Fitting a nanobody to the end of a helix on phosphoribosyl-AMP cyclohydrolase

Where a helix ends, its last backbone carbonyls are left without their usual hydrogen-bond partners. A binder that covers them displaces water and needs to offer something in return. This site on phosphoribosyl-AMP cyclohydrolase from Thermodesulfobacteriaceae posed that problem alongside two others: a small hydrophobic patch to cover, and a flank where positive and negative charges sat side by side.

The target sequence: MTYSPNFEKGNGLVPAIIQDYQTGKILMLGFLNKLAWEKTLETGLVHFYSRTRDKLWLKGETSGHYLVLKEIYVDCDEDTLLFKVEPKGPVCHEGYMSCFYRKLENGKLKIVEKKLYHPEEVYGKA

The starting nanobody, 114 residues long: DVQLQESGGGLVQAGGSLRLSCAASGSTDDIVVQGWWRQAPGKEREFVARILDDGNTRLADSVKGRFTISIDSAENTLALQMNRLKPEDTAVYYCFAIAGGEYWGQGTQVTVSS

The two are predicted to dock like this:
């Protein structure tokens, strides 16, 4: 398919909300440039672009915790994506299923999810 | 680790058909994506087709309607059926897989003569 979201509006980047397609859980938000978008469609696995590292990366390339693309939704302005995915493991680099593992309550952050793995056991110290 | 080996390339006249195969060995239970890329002389590699472990497929627009991708899961064999071949399909065809990393075969030459 030849559709492409509006990368120009975001200086070459479009955010994507990542949602578990079976449970509906919101897992993370990440950014794609045009190359990441094309690689995502081609492989069926979600790729992101990191402005901090100035590079393309396949989500889960180190951990094996890929995001298998199931459905794509586009927002009304065509500048934000929703990817419904099958996650192949915990999504958050901090060891949780979701990057949204803390709830703000009474002015404080409270951890409300179980830690599923320790990052140093998967990513090492770098 | 996954090892990939292509076969089925060769010379064919325009309008003809070829069937490429890719045999996977090693840690094949970890494969989540399998597919084909190609590279014509003097050009960058380009996507051709891929198939997910749930059977979902995607083909490049340039081959849609002419090529079909499939898996024989009993034999761990990926196939690319190429019909109505054109001279512009001439390229080295590479099998690829994603299984904890990206894995590539050595490539098989497909040449379509006019």
């Amino acid at each position: 398919m030849t559709y492409s979201p509006n990368f120009e509006k975001g200086n070459g980047l479009v955010p994507a909300i990542i949602q578990d397609y079976q449970t509906g859980k919101i897992l993370m938000l990440g950014f794609l440039n045009k190359l990441a978008w094309e690689k995502t469609l081609e492989t069926g696995l979600v790729h992101f672009y990191s402005r901090t590292r100035d590079k393309l990366w396949l989500k889960g390339e180190t951990s094996g915790h890929y995001l298998v693309l199931k459905e794509i939704y586009v927002d009304c302005d065509e500048d934000t994506l929703l990817f419904k995915v099958e996650p192949k493991g915990p999504v958050c680099h901090e060891g949780y299923m979701s990057c949204f593992y803390r709830k703000l309550e009474n002015g404080k952050l409270k951890i409300v999810e179980k830690k599923l793995y320790h990052p140093e056991e998967v990513y090492g110290k770098a | 680790d996954v090892q990939l080996q292509e076969s089925g390339g060769g010379l064919v006249q325009a309008g003809g058909s070829l069937r490429l195969s890719c045999a996977a060995s090693g840690s094949t239970d970890d494969i989540v994506v399998q597919g084909w890329w190609r590279q014509a002389p003097g050009k960058e590699r380009e996507f051709v087709a891929r198939i997910l472990d749930d059977g979902n497929t995607r083909l490049a627009d340039s081959v849609k309607g002419r090529f079909t991708i499939s898996i024989d899961s009993a034999e761990n064999t990926l196939a690319l059926q190429m019909n109505r071949l054109k001279p512009e399909d001439t390229a080295v065809y590479y099998c690829f897989a994603i299984a904890g990393g990206e894995y590539w075969g050595q490539g098989t030459q497909v040449t379509v003569s006019s």

All the structures and changes in binding described here were predictions, not measurements. Residues are numbered sequentially along each chain, without an antibody numbering scheme.

In the starting model, the binder's R50, in CDR2, hydrogen-bonded to the backbone of target L41, E42 and T43 at the helix end. Binder W37 and F47 lay against target E42, while binder V32, V33 and I98 shared the patch formed by target T43, L45 and Y66. On the flank, binder D53 and D54 formed salt bridges with target K88 and K70, respectively. Every substitution was made in the binder, and each variant was compared with the parent sequence, meaning the best design up to that point.

What R58I and I98W did to predicted binding was weaken it greatly. R58 in CDR2 had rested on target L41, and I98 in CDR3 on target T43 and L45. The variant could not be placed reliably, so its contacts were unknown. Tryptophan may have been too bulky for the isoleucine's space, though the two effects could not be separated.

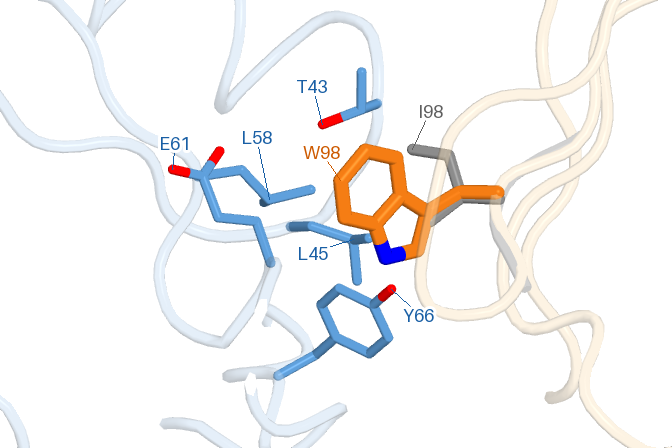
I98W overlaid on the parent's pose, with the old side chain in gray, the new one in orange and target residues including T43, L45 and Y66 in blue. Each close-up shows one of several predicted models, with close polar atoms joined by dashes; the discussion ignores those that don't recur across predictions.

Following R50Y and I98P, the nanobody was predicted to bind far more weakly, and no dependable binding geometry emerged. Tyrosine could hardly have reproduced arginine's fan of hydrogen bonds to the target helix, and proline would have constrained the CDR3 backbone. Either could have accounted for the loss.

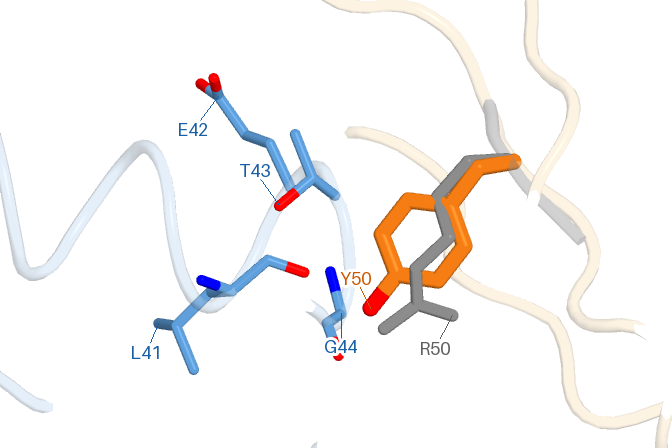
R50Y overlaid on the parent's pose, beside target L41, E42, T43 and G44.

The variant carrying R50K, L52N and G101L was expected to associate much less readily than the parent sequence. L52 in CDR2 had only grazed target T43, G44, V68 and L69, and G101 in CDR3 had just reached target Y66. The new arrangement was uncertain, but keeping a positive charge at position 50 was not enough in this combination.

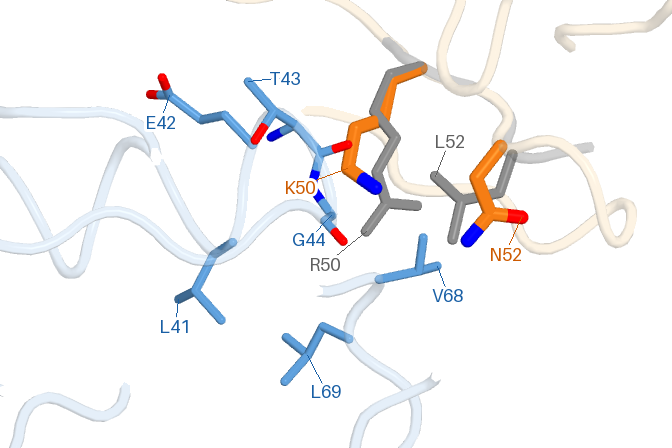
R50K and L52N overlaid on the parent's pose, with target L41 to G44, V68 and L69.

Binding after R58F and G100R was predicted to improve. F58 kept the contact with target L41 and extended it to E42. In CDR3, R100 preserved the glycine's backbone hydrogen bond to target Y66, added hydrogen bonds to the backbone of target T62 and S63, and lay against G64. A broad ring against the helix and a long donor reaching a loop were both plausible gains, and the pair passed into the new parent sequence together.

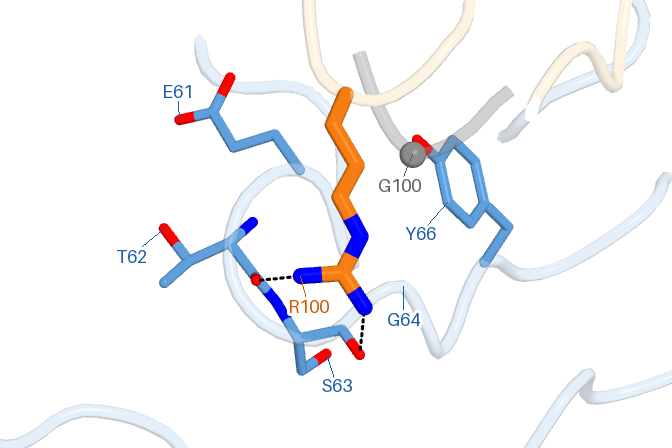
G100R beside target T62, S63, G64 and Y66.

What A99P did was sharply weaken modelled binding, leaving no trustworthy placement. A99 in CDR3 had only brushed target Y66, so the cause probably lay in the backbone. Proline lacks an amide hydrogen and restricts loop shape, which could have disturbed the neighbouring I98 and R100.

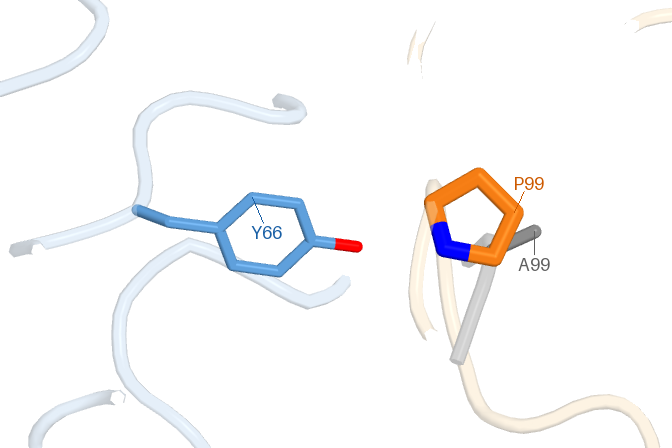
A99P beside target Y66.

Following R50F, I98M and E102Q, predicted binding was far weaker and the complex poorly defined. In the parent sequence, I98 had contacted target T43, L45 and Y66, while E102 in CDR3 had skimmed target K39. A phenylalanine side chain cannot donate the hydrogen bonds that R50 made to the helix, which made it a likely contributor.

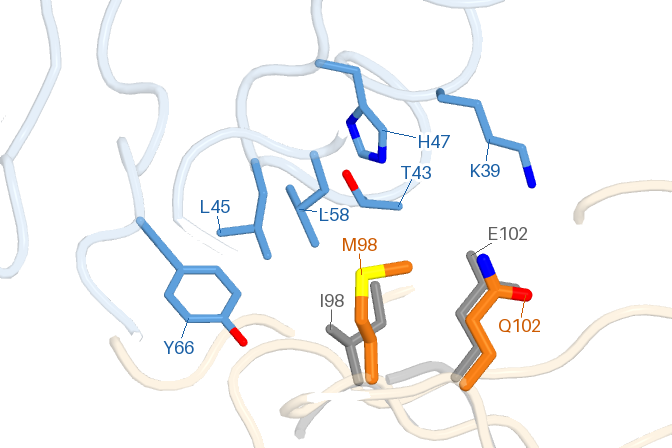
I98M and E102Q overlaid on the parent's pose, near target K39, T43, L45 and Y66.

The L52V variant was predicted to associate more readily, and it became the parent sequence. Leucine had pressed against target G44, whereas valine made only light contact with target T43, G44 and V68. The contacts did not explain the gain, although a shorter side chain may have eased crowding beside the helix end.

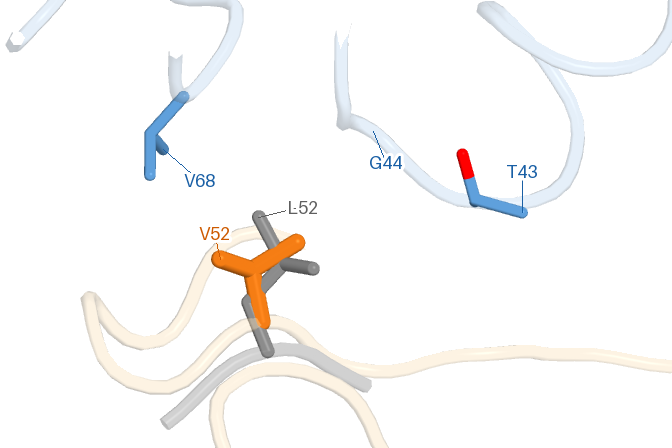
L52V with target T43, G44 and V68.

Computed binding after D53T was about unchanged, and the substitution was not kept. Threonine gave up the salt bridge to target K88 and found no lasting partner, while binder R50 lost its hydrogen bond to the backbone of target E42. The salt bridge apparently contributed little, as is common when water competes for exposed charges.

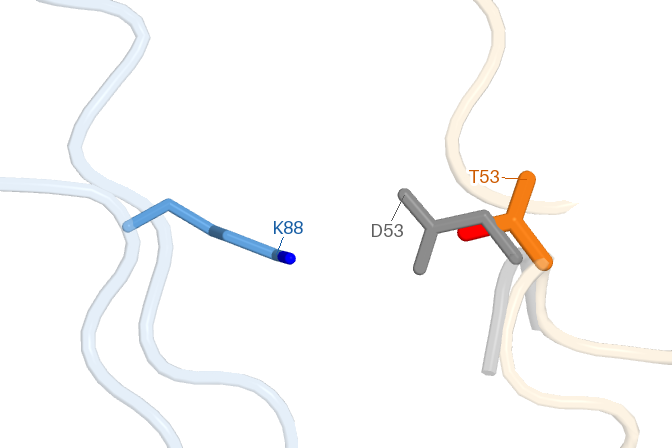
D53T near target K88.

What D53S and D54E did to predicted binding was reduce it severely. S53 made no persistent contact. D54 had paired with target K70, but the longer E54 paired with target K88 instead and stayed near the like charge of target E86. Since losing D53 had been tolerated before, suspicion fell on D54E or the combination.

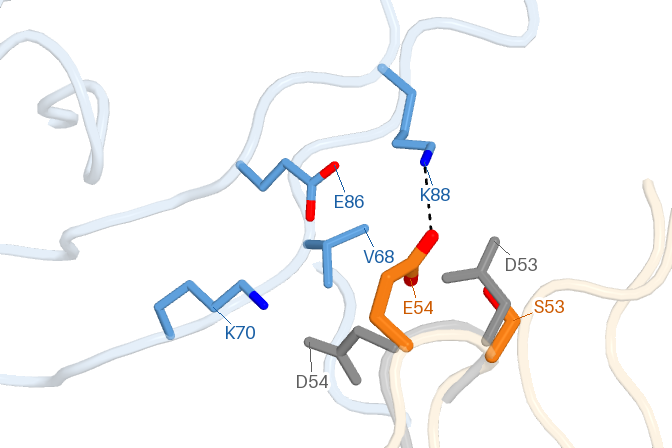
D53S and D54E with target V68, K70, E86 and K88.

Following G101N, the nanobody was expected to bind more weakly. The glycine's faint contact with target Y66 disappeared, and asparagine made no stable replacement, although binder A99 gained a backbone hydrogen bond to that tyrosine. The contacts left the loss unexplained. Perhaps CDR3 relied on backbone angles that glycine adopts more easily.

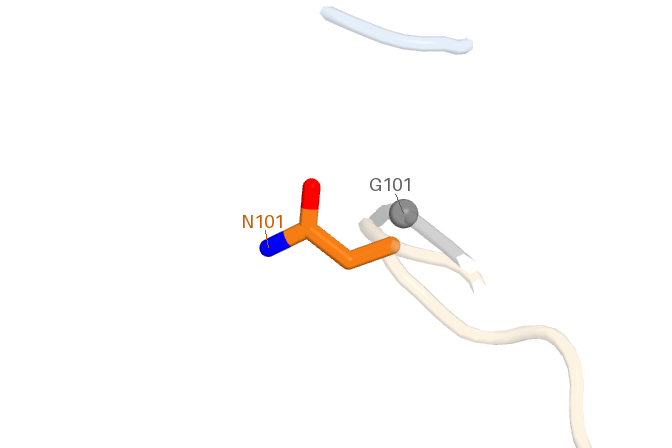
G101N, with no target residue close enough to be drawn.

The variant with D53Y, F58N and R100F was predicted to associate far less readily, and its position on the target was unresolved. It removed the charge facing target K88, the ring lying on target M1, L41 and E42, and the donors reaching target T62 and S63. The cost could have been spread across all three regions.

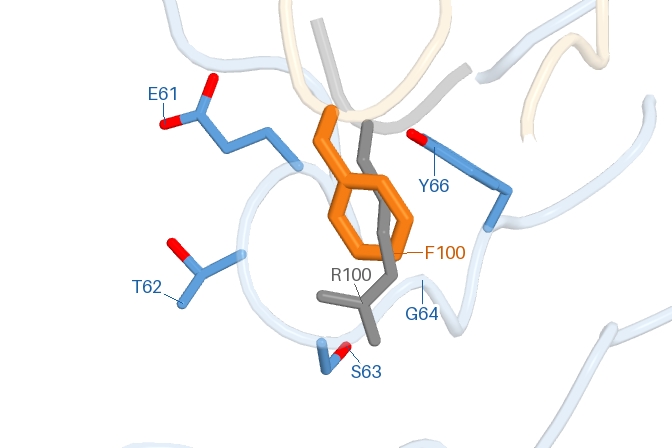
R100F beside target E61 to G64 and Y66.

Modelled binding after V52T, D53E and D54E was greatly reduced, with no reliable structure to inspect. Both acids kept their charge but grew longer, and position 52 gained a hydroxyl near target G44 and V68. This suggested that reach and polarity mattered in CDR2 even when net charge stayed the same.

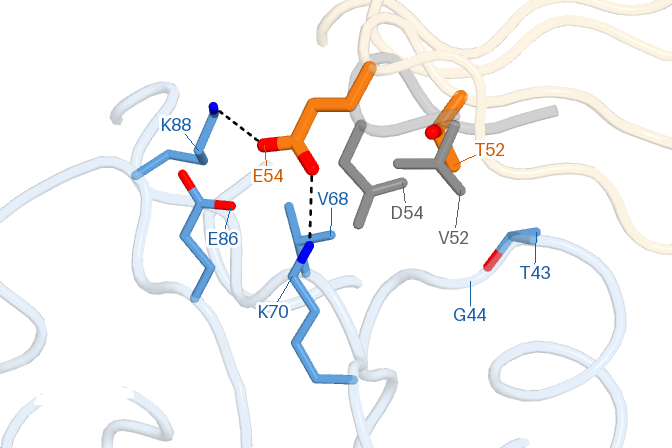
V52T and D54E near target G44, V68, K70, E86 and K88.

What R50S, D54R and G101L did was leave predicted binding much weaker and the orientation uncertain. Serine was probably too short to reach the backbone of target L41 and E42 as R50 had. Meanwhile, R54 put a positive charge where an acid had faced target K70, and L101 replaced the flexible CDR3 glycine.

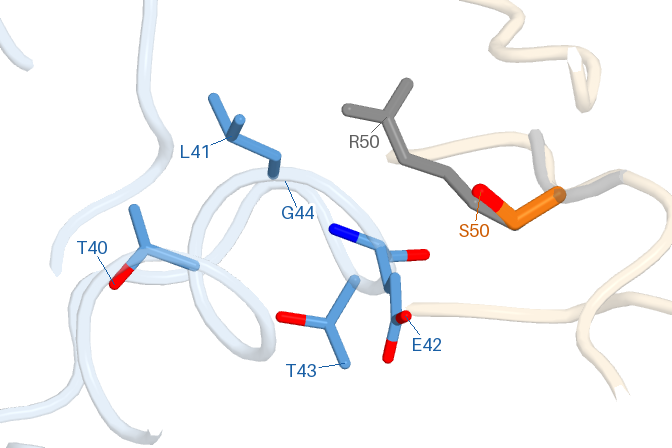
R50S overlaid on the parent's pose, beside target T40 to G44.

Following R50L, D53V and G101D, the nanobody bound far more weakly in the prediction, which offered no credible interface. Leucine would have presented only hydrocarbon to the target's helix carbonyls. Losing the salt bridge to target K88 seemed a smaller concern, but replacing G101 may have added to the cost.

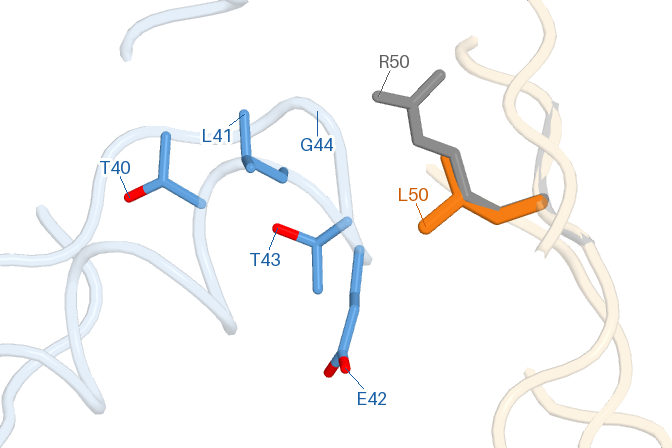
R50L overlaid on the parent's pose, beside target T40 to G44.

The variant with F58M, I98Q and G101V was expected to associate much less readily than the parent sequence. Its contacts could not be assigned. Possible causes included losing the flat ring against target L41 and E42, setting a polar amide against target L45, and stiffening CDR3 with a branched residue.

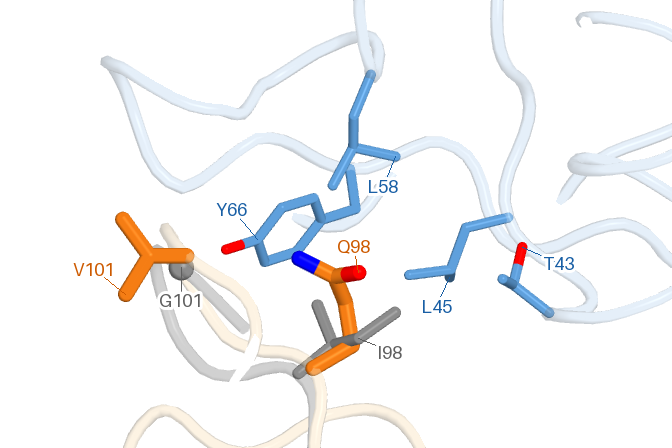
I98Q and G101V with target T43, L45, L58 and Y66.

Predicted binding after R50K and D54R fell steeply, without a well-defined complex. Lysine carries its donors on one nitrogen, so it may have been unable to span the backbone of target L41 and E42 as arginine had. The charge reversal at position 54 could also have brought repulsion from target K70, despite the nearby E86.

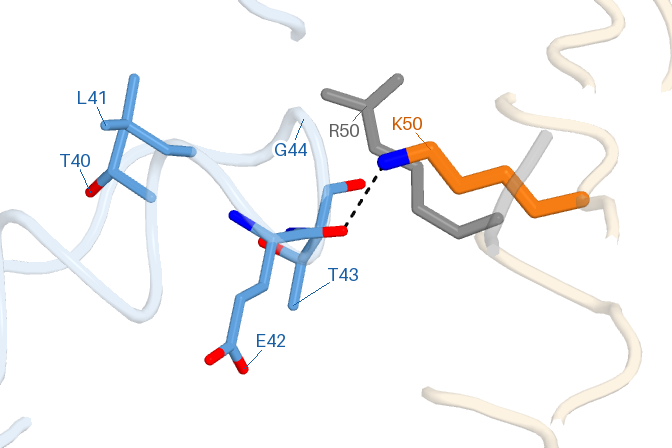
R50K beside target T40 to G44.

What V33M and R50Q did to computed binding was weaken it drastically, leaving the placement in doubt. V33 in CDR1 had fitted against target T43 and L45, where methionine may have been too long. Glutamine can donate hydrogen bonds, but it lacks the reach and charge that arginine had brought to the helix end.

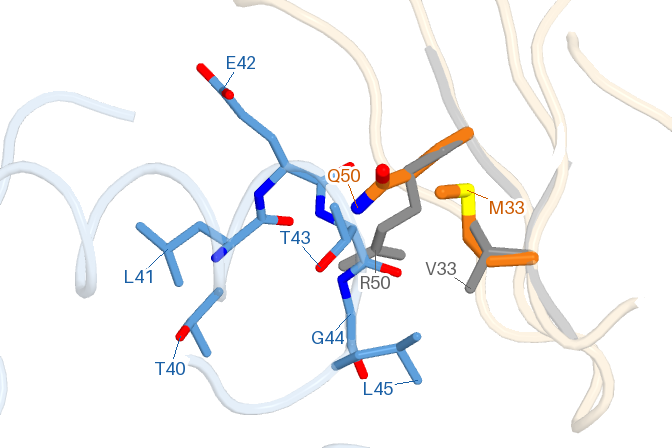
V33M and R50Q overlaid on the parent's pose, with target T40 to L45.

Following F58Y, the nanobody was predicted to bind about as strongly as before, and the parent sequence kept phenylalanine. Tyrosine still lay against target L41 and E42, though no longer against M1. The shared ring seemed to supply what mattered, with no evident benefit from the hydroxyl.

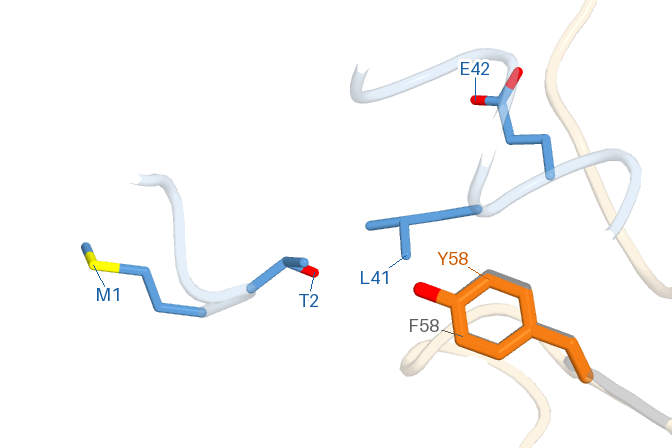
F58Y with target M1, T2, L41 and E42.

The variant with V33T, G55D and T57I was predicted to associate more readily, and all three substitutions were kept. T33 lost valine's contact with target L45 but stayed against T43 and hydrogen-bonded to its backbone. Positions 55 and 57 in CDR2 had no consistent target contact before or after, yet their neighbours changed partners. Binder V52 settled against target V68, and binder N56 hydrogen-bonded to the backbone of target L69. Binder D54 left both target K70 and E86, D53 came near the like charge of E86, and R50 lost its bond to the backbone of target E42. Threonine's hydroxyl, on a side chain shaped much like valine, was an appealing explanation, but a shift in CDR2 could have mattered as much.

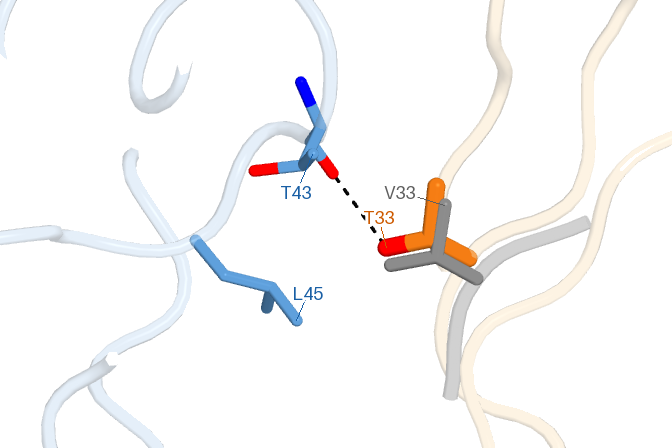
V33T beside target T43 and L45.

That variant was the best overall, carrying V33T, L52V, G55D, T57I, R58F and G100R. Its predicted binding was far better than that of the starting nanobody, although confidence in the modelled interface was only moderate.

The final sequence: DVQLQESGGGLVQAGGSLRLSCAASGSTDDIVTQGWWRQAPGKEREFVARIVDDDNIFLADSVKGRFTISIDSAENTLALQMNRLKPEDTAVYYCFAIARGEYWGQGTQVTVSS

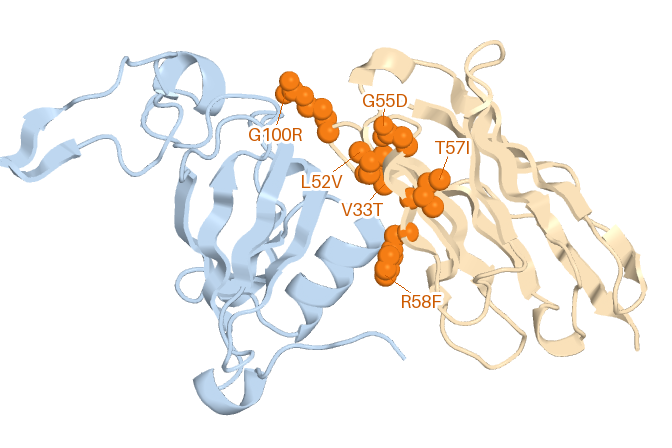
The whole final complex, with the target in pale blue, the binder in pale orange and side chains that differ from the start as orange spheres.

Taken together, the predictions favored a binder that offered hydrogen bonds to the target's exposed backbone. In the final model, binder R50 and T33 bonded to target L41 and T43 at the helix end, N56 to target L69, and D61 to target M1. Arginine looked especially suited to position 50, since every variant replacing it fared far worse, though each also carried other substitutions. Binder R100 retained its backbone bond to target Y66, but its bonds to target T62 and S63 did not persist, leaving the need for arginine there less certain.

Around those bonds, the predictions favored close-fitting nonpolar side chains in the binder: isoleucine at 98 against target T43 and L45, valine over leucine at 52, and phenylalanine or tyrosine at 58 against target L41. Binder V32, W37, F47 and F96 added contacts but were never varied. The flanking salt bridges appeared more negotiable, since the one to target K88 was lost at little cost and the one to K70 disappeared in an improved design. The changes to avoid were proline at 99, replacement of the glycine at 101 and, on the evidence of combined substitutions only, loss of R50 or I98 and a longer charged side chain at 54.